Fitting a helical minibinder to ribosomal protein uS11

How can a small binder cover a greasy patch while also satisfying the charges and backbone groups around it? This site on small ribosomal subunit protein uS11, from Verrucomicrobiota incertae sedis, poses that problem. A helix, a loop and a strand present isoleucines and a tyrosine, bordered by acidic and basic side chains. Our binder has 69 residues and meets them with two helices. All structures and binding effects described here are computed, and none is measured.

Target sequence: MVKGKRVERGFCYITLSFNNTIVSFTDLSGNVISWSSSGKCGFRGSKKCTSYAAQLVVKDASKKALSLGLKNVDIRISGPGSGRDSAIKSVYLEGINIISIRDVTGVPFGGCRPKKQRRV

Starting binder: ERDRRIRELISDLRDNMRVIEILIREAERLRDSGDEEDIRLRRRALKSIRNVTRNILRLARELIRELLA

In silico complex, binder last:
Amino acid sequence: MVKGKRVERGFCYITLSFNNTIVSFTDLSGNVISWSSSGKCGFRGSKKCTSYAAQLVVKDASKKALSLGLKNVDIRISGPGSGRDSAIKSVYLEGINIISIRDVTGVPFGGCRPKKQRRV
Amino acid sequence: ERDRRIRELISDLRDNMRVIEILIREAERLRDSGDEEDIRLRRRALKSIRNVTRNILRLARELIRELLA
Repeated sequence: MVKGKRVERGFCYITLSFNNTIVSFTDLSGNVISWSSSGKCGFRGSKKCTSYAAQLVVKDASKKALSLGLKNVDIRISGPGSGRDSAIKSVYLEGINIISIRDVTGVPFGGCRPKKQRRV
Repeated sequence: ERDRRIRELISDLRDNMRVIEILIREAERLRDSGDEEDIRLRRRALKSIRNVTRNILRLARELIRELLA
């Protein structure tokens, strides 16, 4: 019995900031199957936080996702826009089909849902 | 509310149309290449264009439904 799971459809989260780029591929349940960042790819400082860094981070993250069979993604992208087109293009260049895109820029800081302030 | 939902649909449509533009430019750049890798990449771009176009149509129908309600 084969227990390996192929992940053919998932999400691609792209977060762009001034001096960091983070790319995560997930399955439809949101479990991360692969990720990378500009720091993980060896970038330092802010000089390569735009188009070039975005390309390399996407390329790095996608290789593991592709080995698991990922073929189709819905993109969730956020952050200042200088590397957005490059990141999107890089997903396509790696052989991943883009199903849709959604800009989630402006999500409240913390990445967490707003919590009730009940702790004293 | 409905006005905020309409704005979100318009924003989503715009983003997906941007992806179509990027993919079309890529398909055009690779149009004349005889390299096998470029031919495969162009074919994938066309496949992605079809997928995103279906999503654009779905979003547009949803937007029309909201505007007529």

Each variant is made from, and compared with, the parent sequence, meaning the best design up to that point.

1. We begin on the binder's second helix, with alanine in place of Leu41 and isoleucine in place of Ala45. Both original residues touch target Tyr92, and Leu41 also meets Leu93 and hydrogen-bonds to Tyr92 through its backbone. The double change is predicted to compromise affinity, and the model cannot place the variant reliably. Lost leucine contact or crowding by isoleucine could be responsible.

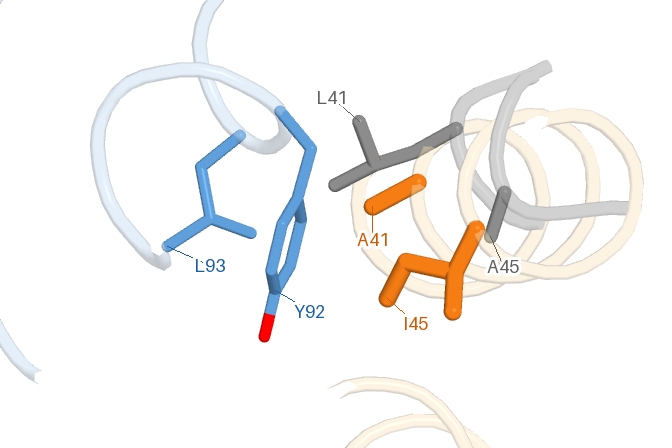
Alanine replaces Leu41 and isoleucine replaces Ala45 near target Tyr92 and Leu93, with old side chains in gray, new ones in orange and target residues in blue. Only one of the repeated predictions is pictured each time, with dashes for its possible hydrogen bonds; a bond that most other predictions lack is treated as absent in the text.

2. Next comes valine in place of binder Ala45, whose methyl group rests against target Tyr92. Introducing valine lowers the predicted affinity and leaves the binding geometry uncertain. Valine adds just two carbons, so space beside the tyrosine may be tight. Its branching near the backbone also suits a helix less well than alanine.

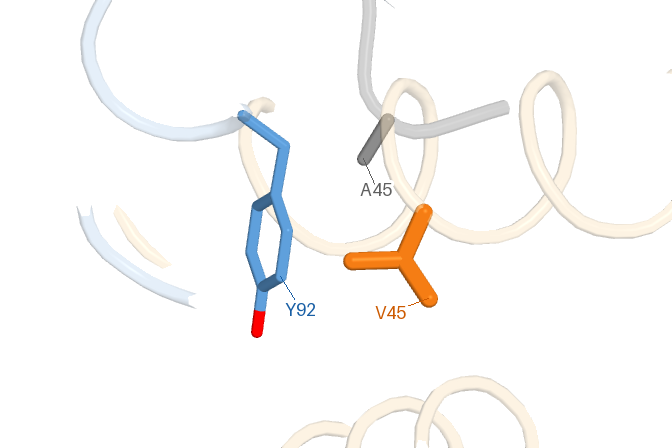
Valine replaces Ala45 beside target Tyr92.

3. On the first helix, methionine goes in place of Val19, which nestles against target Ile98 and Ile101. For this variant, we'd expect binding to be weaker than the parent's. No dependable complex emerges. Methionine is also nonpolar, so the likely issue is the fit of a long, flexible side chain where a compact one sat.

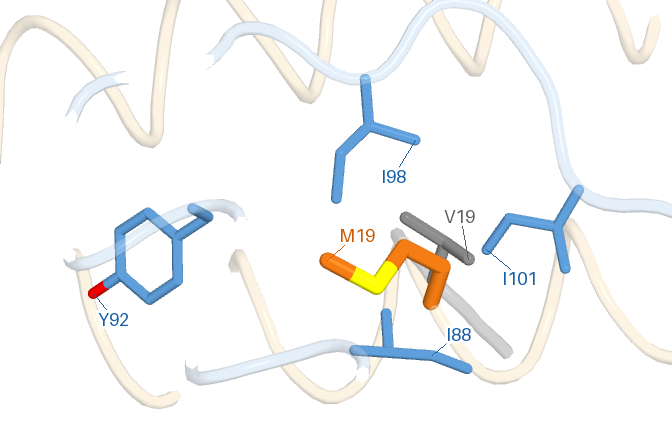
Methionine replaces Val19 among target Ile88, Tyr92, Ile98 and Ile101.

4. This variant has alanine in place of Asn16 and valine in place of Ala45. Binder Asn16 lies against target Ile101 and hydrogen-bonds to its backbone, while Ala45 touches Tyr92. The pair likely disfavors complex formation, and its placement is unresolved. Alanine cannot make that side-chain hydrogen bond, but the valine is unfavorable by itself, so the cost of losing Asn16 remains unknown.

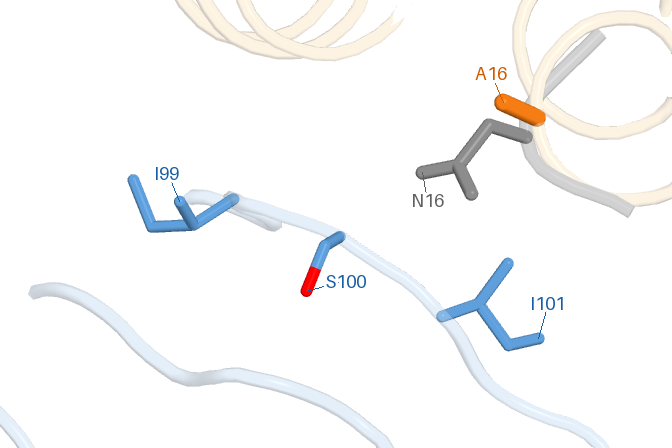
Alanine replaces Asn16 near target Ile99, Ser100 and Ile101, with the variant laid onto the earlier design's pose.

5. Consider histidine in place of Asn55, a second-helix residue that touches target Ser100. This change greatly improves predicted binding, and the variant becomes the parent sequence. His55 touches the same serine, so the contacts do not explain the gain. Its flat, polar ring may cover this part of the target better, or it may steady the helix.

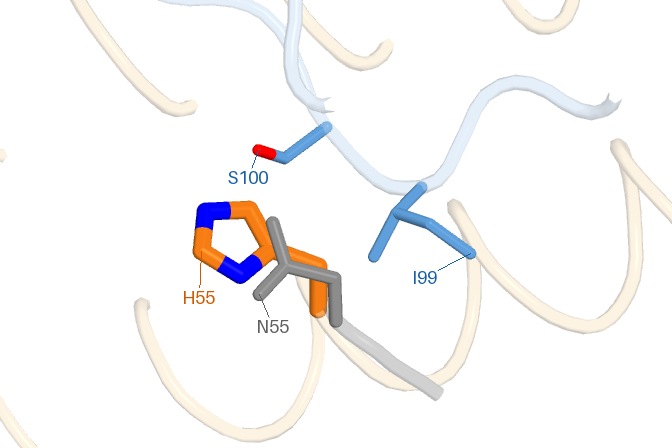
Histidine replaces Asn55 beside target Ile99 and Ser100.

6. Now we put tryptophan in place of binder Arg44. In the current parent, the arginine lies along Gly95 in the target's loop and hydrogen-bonds to its backbone. The change is predicted to compromise affinity severely, with no trustworthy docking arrangement. A broad, rigid indole may be unable to follow the loop as a more flexible side chain can.

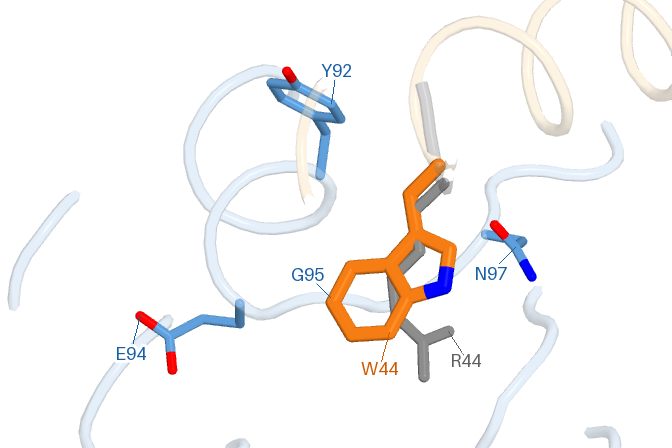
Tryptophan replaces Arg44 near target Tyr92, Glu94, Gly95 and Asn97.

7. Two second-helix changes come together: phenylalanine in place of Ala45, against target Tyr92, and methionine in place of Val52, against Ile98. Introducing them sharply lowers predicted affinity, and the model finds no convincing complex. A phenyl ring plausibly overfills a position where even valine is unfavorable, though methionine's share cannot be separated out.

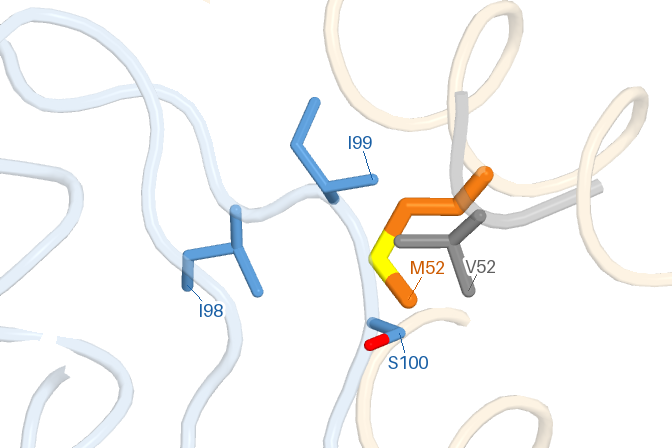
Methionine replaces Val52 near target Ile98, Ile99 and Ser100.

8. The next change is lysine in place of Arg29, a first-helix residue that only grazes target Leu93. We'd expect binding on par with the parent's, and the parent is retained. Lys29 sits near the like charge of target Lys89. Exchanging one positive side chain for another at the rim probably alters little.

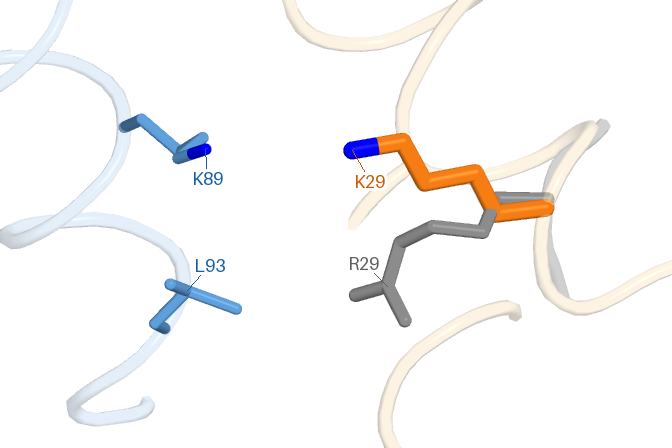
Lysine replaces Arg29 near target Lys89 and Leu93.

9. Here leucine goes in place of binder Glu26, which lies against target Lys89 and Tyr92 and forms a salt bridge with the lysine. Leucine likely disfavors complex formation strongly, and the binder's position becomes uncertain. It could offer nonpolar contact to the tyrosine but cannot pair with the lysine, which suggests that the charge matters.

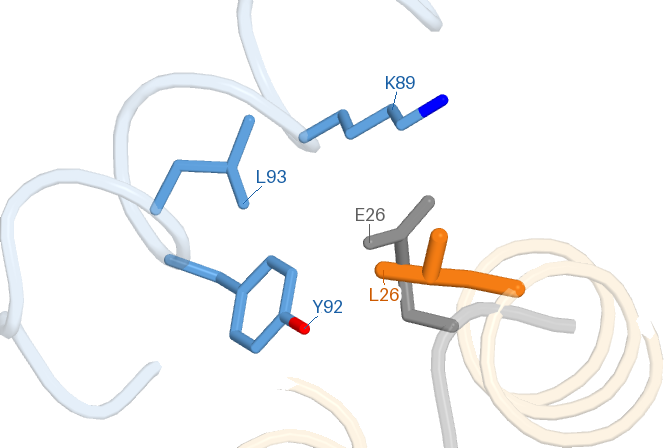
Leucine replaces Glu26 near target Lys89, Tyr92 and Leu93.

10. Consider asparagine in place of Ile22, which sits on the first helix against target Asp85, Ile88 and Lys89. Predicted binding becomes much worse, and no reliable arrangement is found. Although two of these neighbors are charged, their carbon portions join Ile88 in offering a nonpolar surface. A short amide probably covers it poorly and is costly to remove from water.

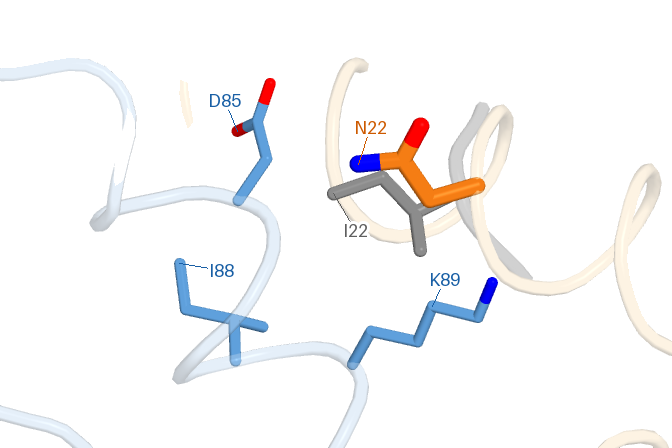
Asparagine replaces Ile22 near target Asp85, Ile88 and Lys89.

11. This variant carries glycine in place of Val19 and histidine in place of Arg42. In the parent, Val19 contacts target Ile88, Ile98 and Ile101, whereas Arg42 just brushes Tyr92. The combination is predicted to compromise affinity heavily, leaving the complex ill defined. Glycine is the likelier cause, since it would leave a hollow among the isoleucines and loosen the helix, but neither change is tested alone.

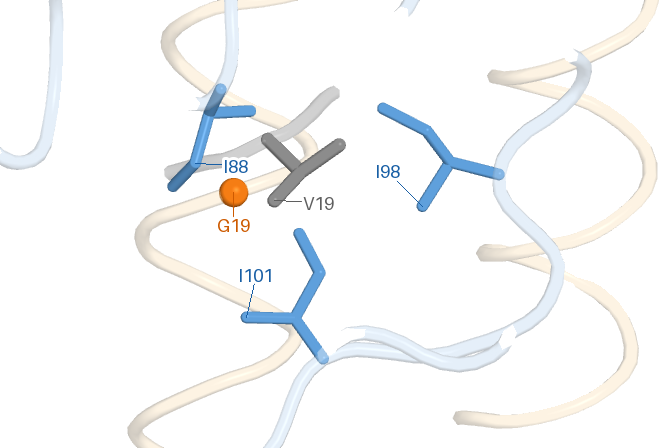
Glycine replaces Val19 among target Ile88, Ile98 and Ile101.

12. We return to binder Ala45, against target Tyr92, and put histidine in its place. Introducing the ring lowers predicted affinity by a wide margin, and the model cannot settle on a binding mode. Histidine and valine differ in polarity but both are larger than alanine, so limited room is the simplest shared explanation.

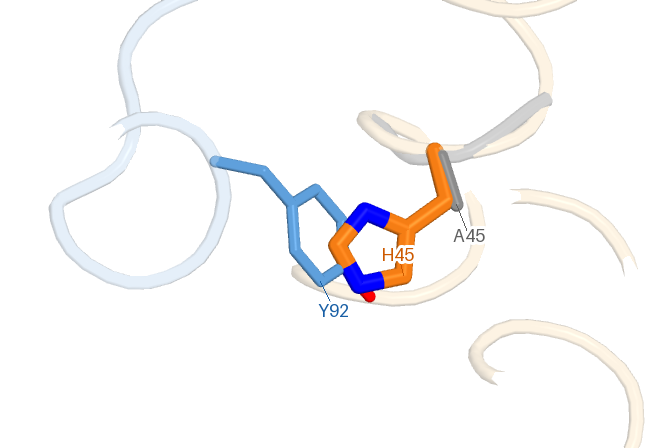
Histidine replaces Ala45 beside target Tyr92, with the variant laid onto the earlier design's pose.

13. Methionine now goes in place of Arg18, the first-helix residue that forms a salt bridge with target Asp85. For this variant, we'd expect far weaker binding than the parent's. Its placement on the target is doubtful. Methionine keeps much of arginine's length without its charge, so the lost ion pair is the probable cause.

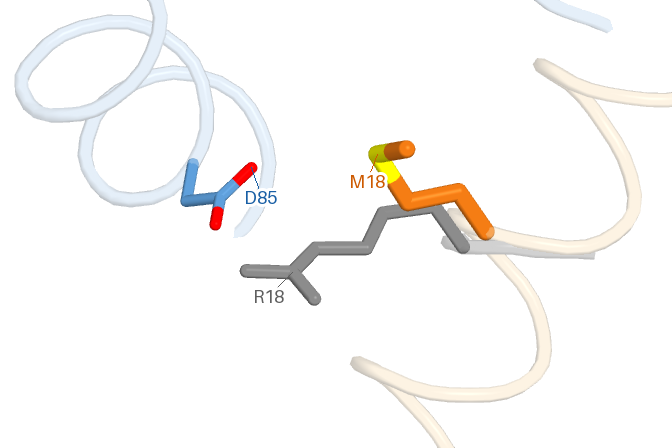
Methionine replaces Arg18 opposite target Asp85.

14. Next is arginine in place of binder Leu23, which leans on target Tyr92. This change likely disfavors complex formation to a large degree, and it yields no credible bound structure. Arginine can stack on aromatic rings, but here it would probably push a long, charged group into a nonpolar area with no acid to balance it.

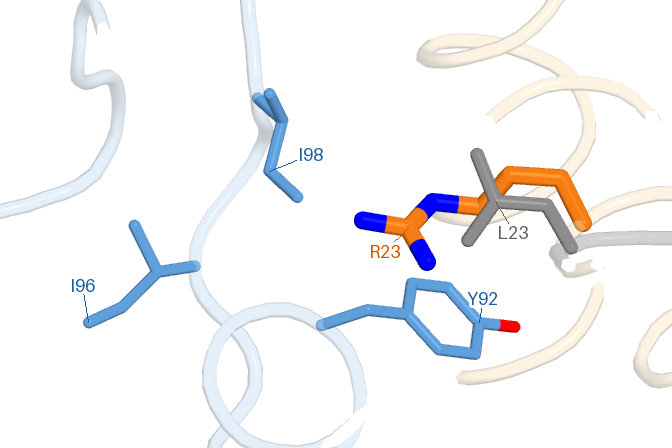
Arginine replaces Leu23 near target Tyr92, Ile96 and Ile98.

15. Consider asparagine in place of Asp12 together with lysine in place of Ala45. Binder Asp12 makes slight contact with target Arg102, and Ala45 rests on Tyr92. The pair greatly worsens predicted binding and leaves the docking unclear. Lysine fits the pattern of larger residues faring poorly at position 45, though removing a negative charge near Arg102 may contribute.

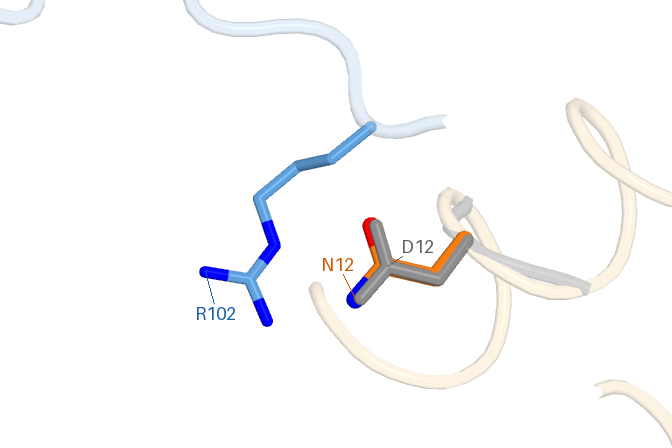
Asparagine replaces Asp12 near target Arg102, with the variant laid onto the earlier design's pose.

16. We next combine glutamine in place of Glu26 with phenylalanine in place of Val52. The glutamate pairs with target Lys89 and touches Tyr92, and the valine touches Ile98. The double change is predicted to compromise affinity severely, and the modelled complex is unreliable. Glutamine keeps glutamate's shape but, like leucine, lacks its charge. Phenylalanine may also crowd the interface, so either change could be responsible.

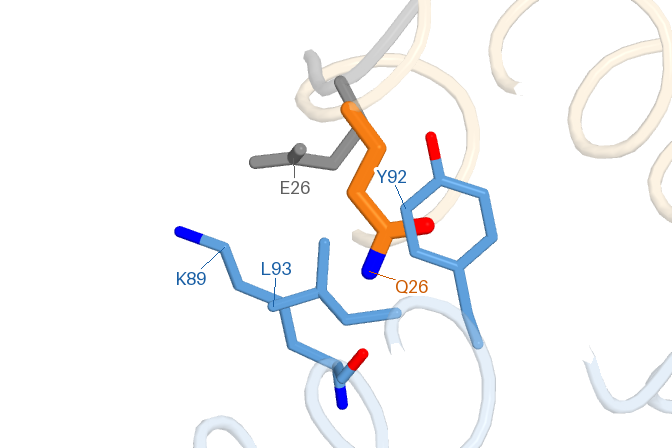
Glutamine replaces Glu26 near target Lys89, Tyr92 and Leu93, with the variant laid onto the earlier design's pose.

17. Leucine goes in place of binder Val52, the neighbor of target Ile98. Introducing it keeps predicted affinity about level, and the parent stays. Leu52 contacts Ser100 instead of Ile98, and on the other helix Ile22 loses touch with target Ile88. The interface seems to absorb an extra carbon by shifting slightly, with no net benefit.

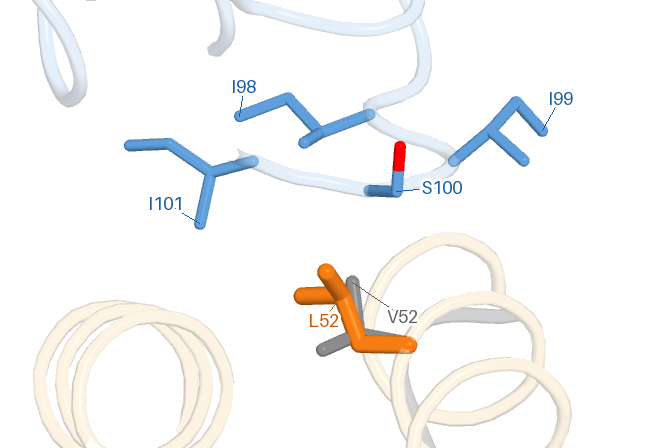
Leucine replaces Val52 near target Ile98, Ile99, Ser100 and Ile101.

18. This variant has leucine in place of Arg44 and arginine in place of Lys47. Binder Arg44 touches target Gly95 and hydrogen-bonds to its backbone, while Lys47 lies against Asn97. We'd expect binding to be stronger than the parent's, and both changes are carried forward. Leu44 gives up the hydrogen bond but contacts Tyr92, Gly95, Ile96 and Asn97. Arg47 only skims Asn97, which gains a hydrogen bond from binder Ser48. Leucine may fit the loop in a way that bulky tryptophan cannot, but the credit belongs to the pair, since neither is tested alone.

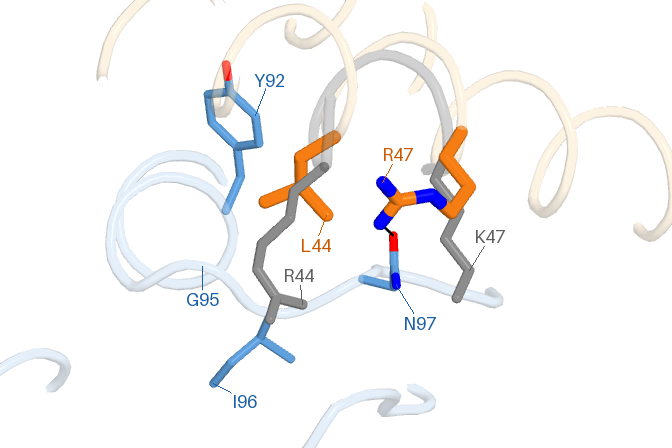
Leucine replaces Arg44 and arginine replaces Lys47 near target Tyr92, Gly95, Ile96 and Asn97.

The best design overall is variant 18, which differs from the start by Leu44, Arg47 and His55. It is predicted to bind far better than the starting binder, and its interface is modelled with confidence.

Final binder: ERDRRIRELISDLRDNMRVIEILIREAERLRDSGDEEDIRLRRLALRSIRNVTRHILRLARELIRELLA

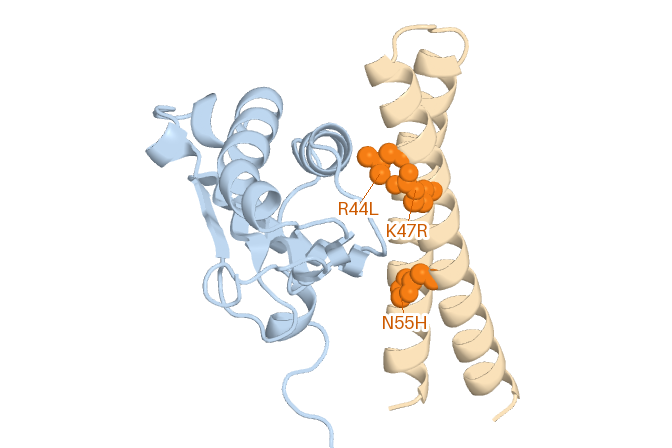
The whole final complex, with the target in pale blue, the binder in pale orange and the side chains that differ from the start as orange spheres.

What does this target want from a binder? The predictions favor a closely fitted nonpolar center. Binder Val19 sits among target Ile88, Ile98 and Ile101, Ile22 covers the target helix, and Leu23, Leu41 and Ala45 gather around Tyr92. Position 45 does best as alanine, since every variant with a larger residue there fares worse. Position 52 accepts valine or leucine.

Around that center, the predictions favor complementary charges, especially binder Arg18 opposite target Asp85 and Glu26 opposite Lys89. The final model also pairs binder Asp12 with Arg102 and Asp15 with Arg84, and hydrogen-bonds Asn16 and Ser48 to the target backbone, although no variant isolates their worth. Along the loop, the favored choices are histidine at 55 beside target Ser100, and leucine at 44 together with arginine at 47. Position 29 takes either arginine or lysine.

The predictions argue against enlarging Ala45, swapping Val19 for methionine, putting asparagine at 22 or arginine at 23, removing the charge at 18 or 26, and placing tryptophan at 44.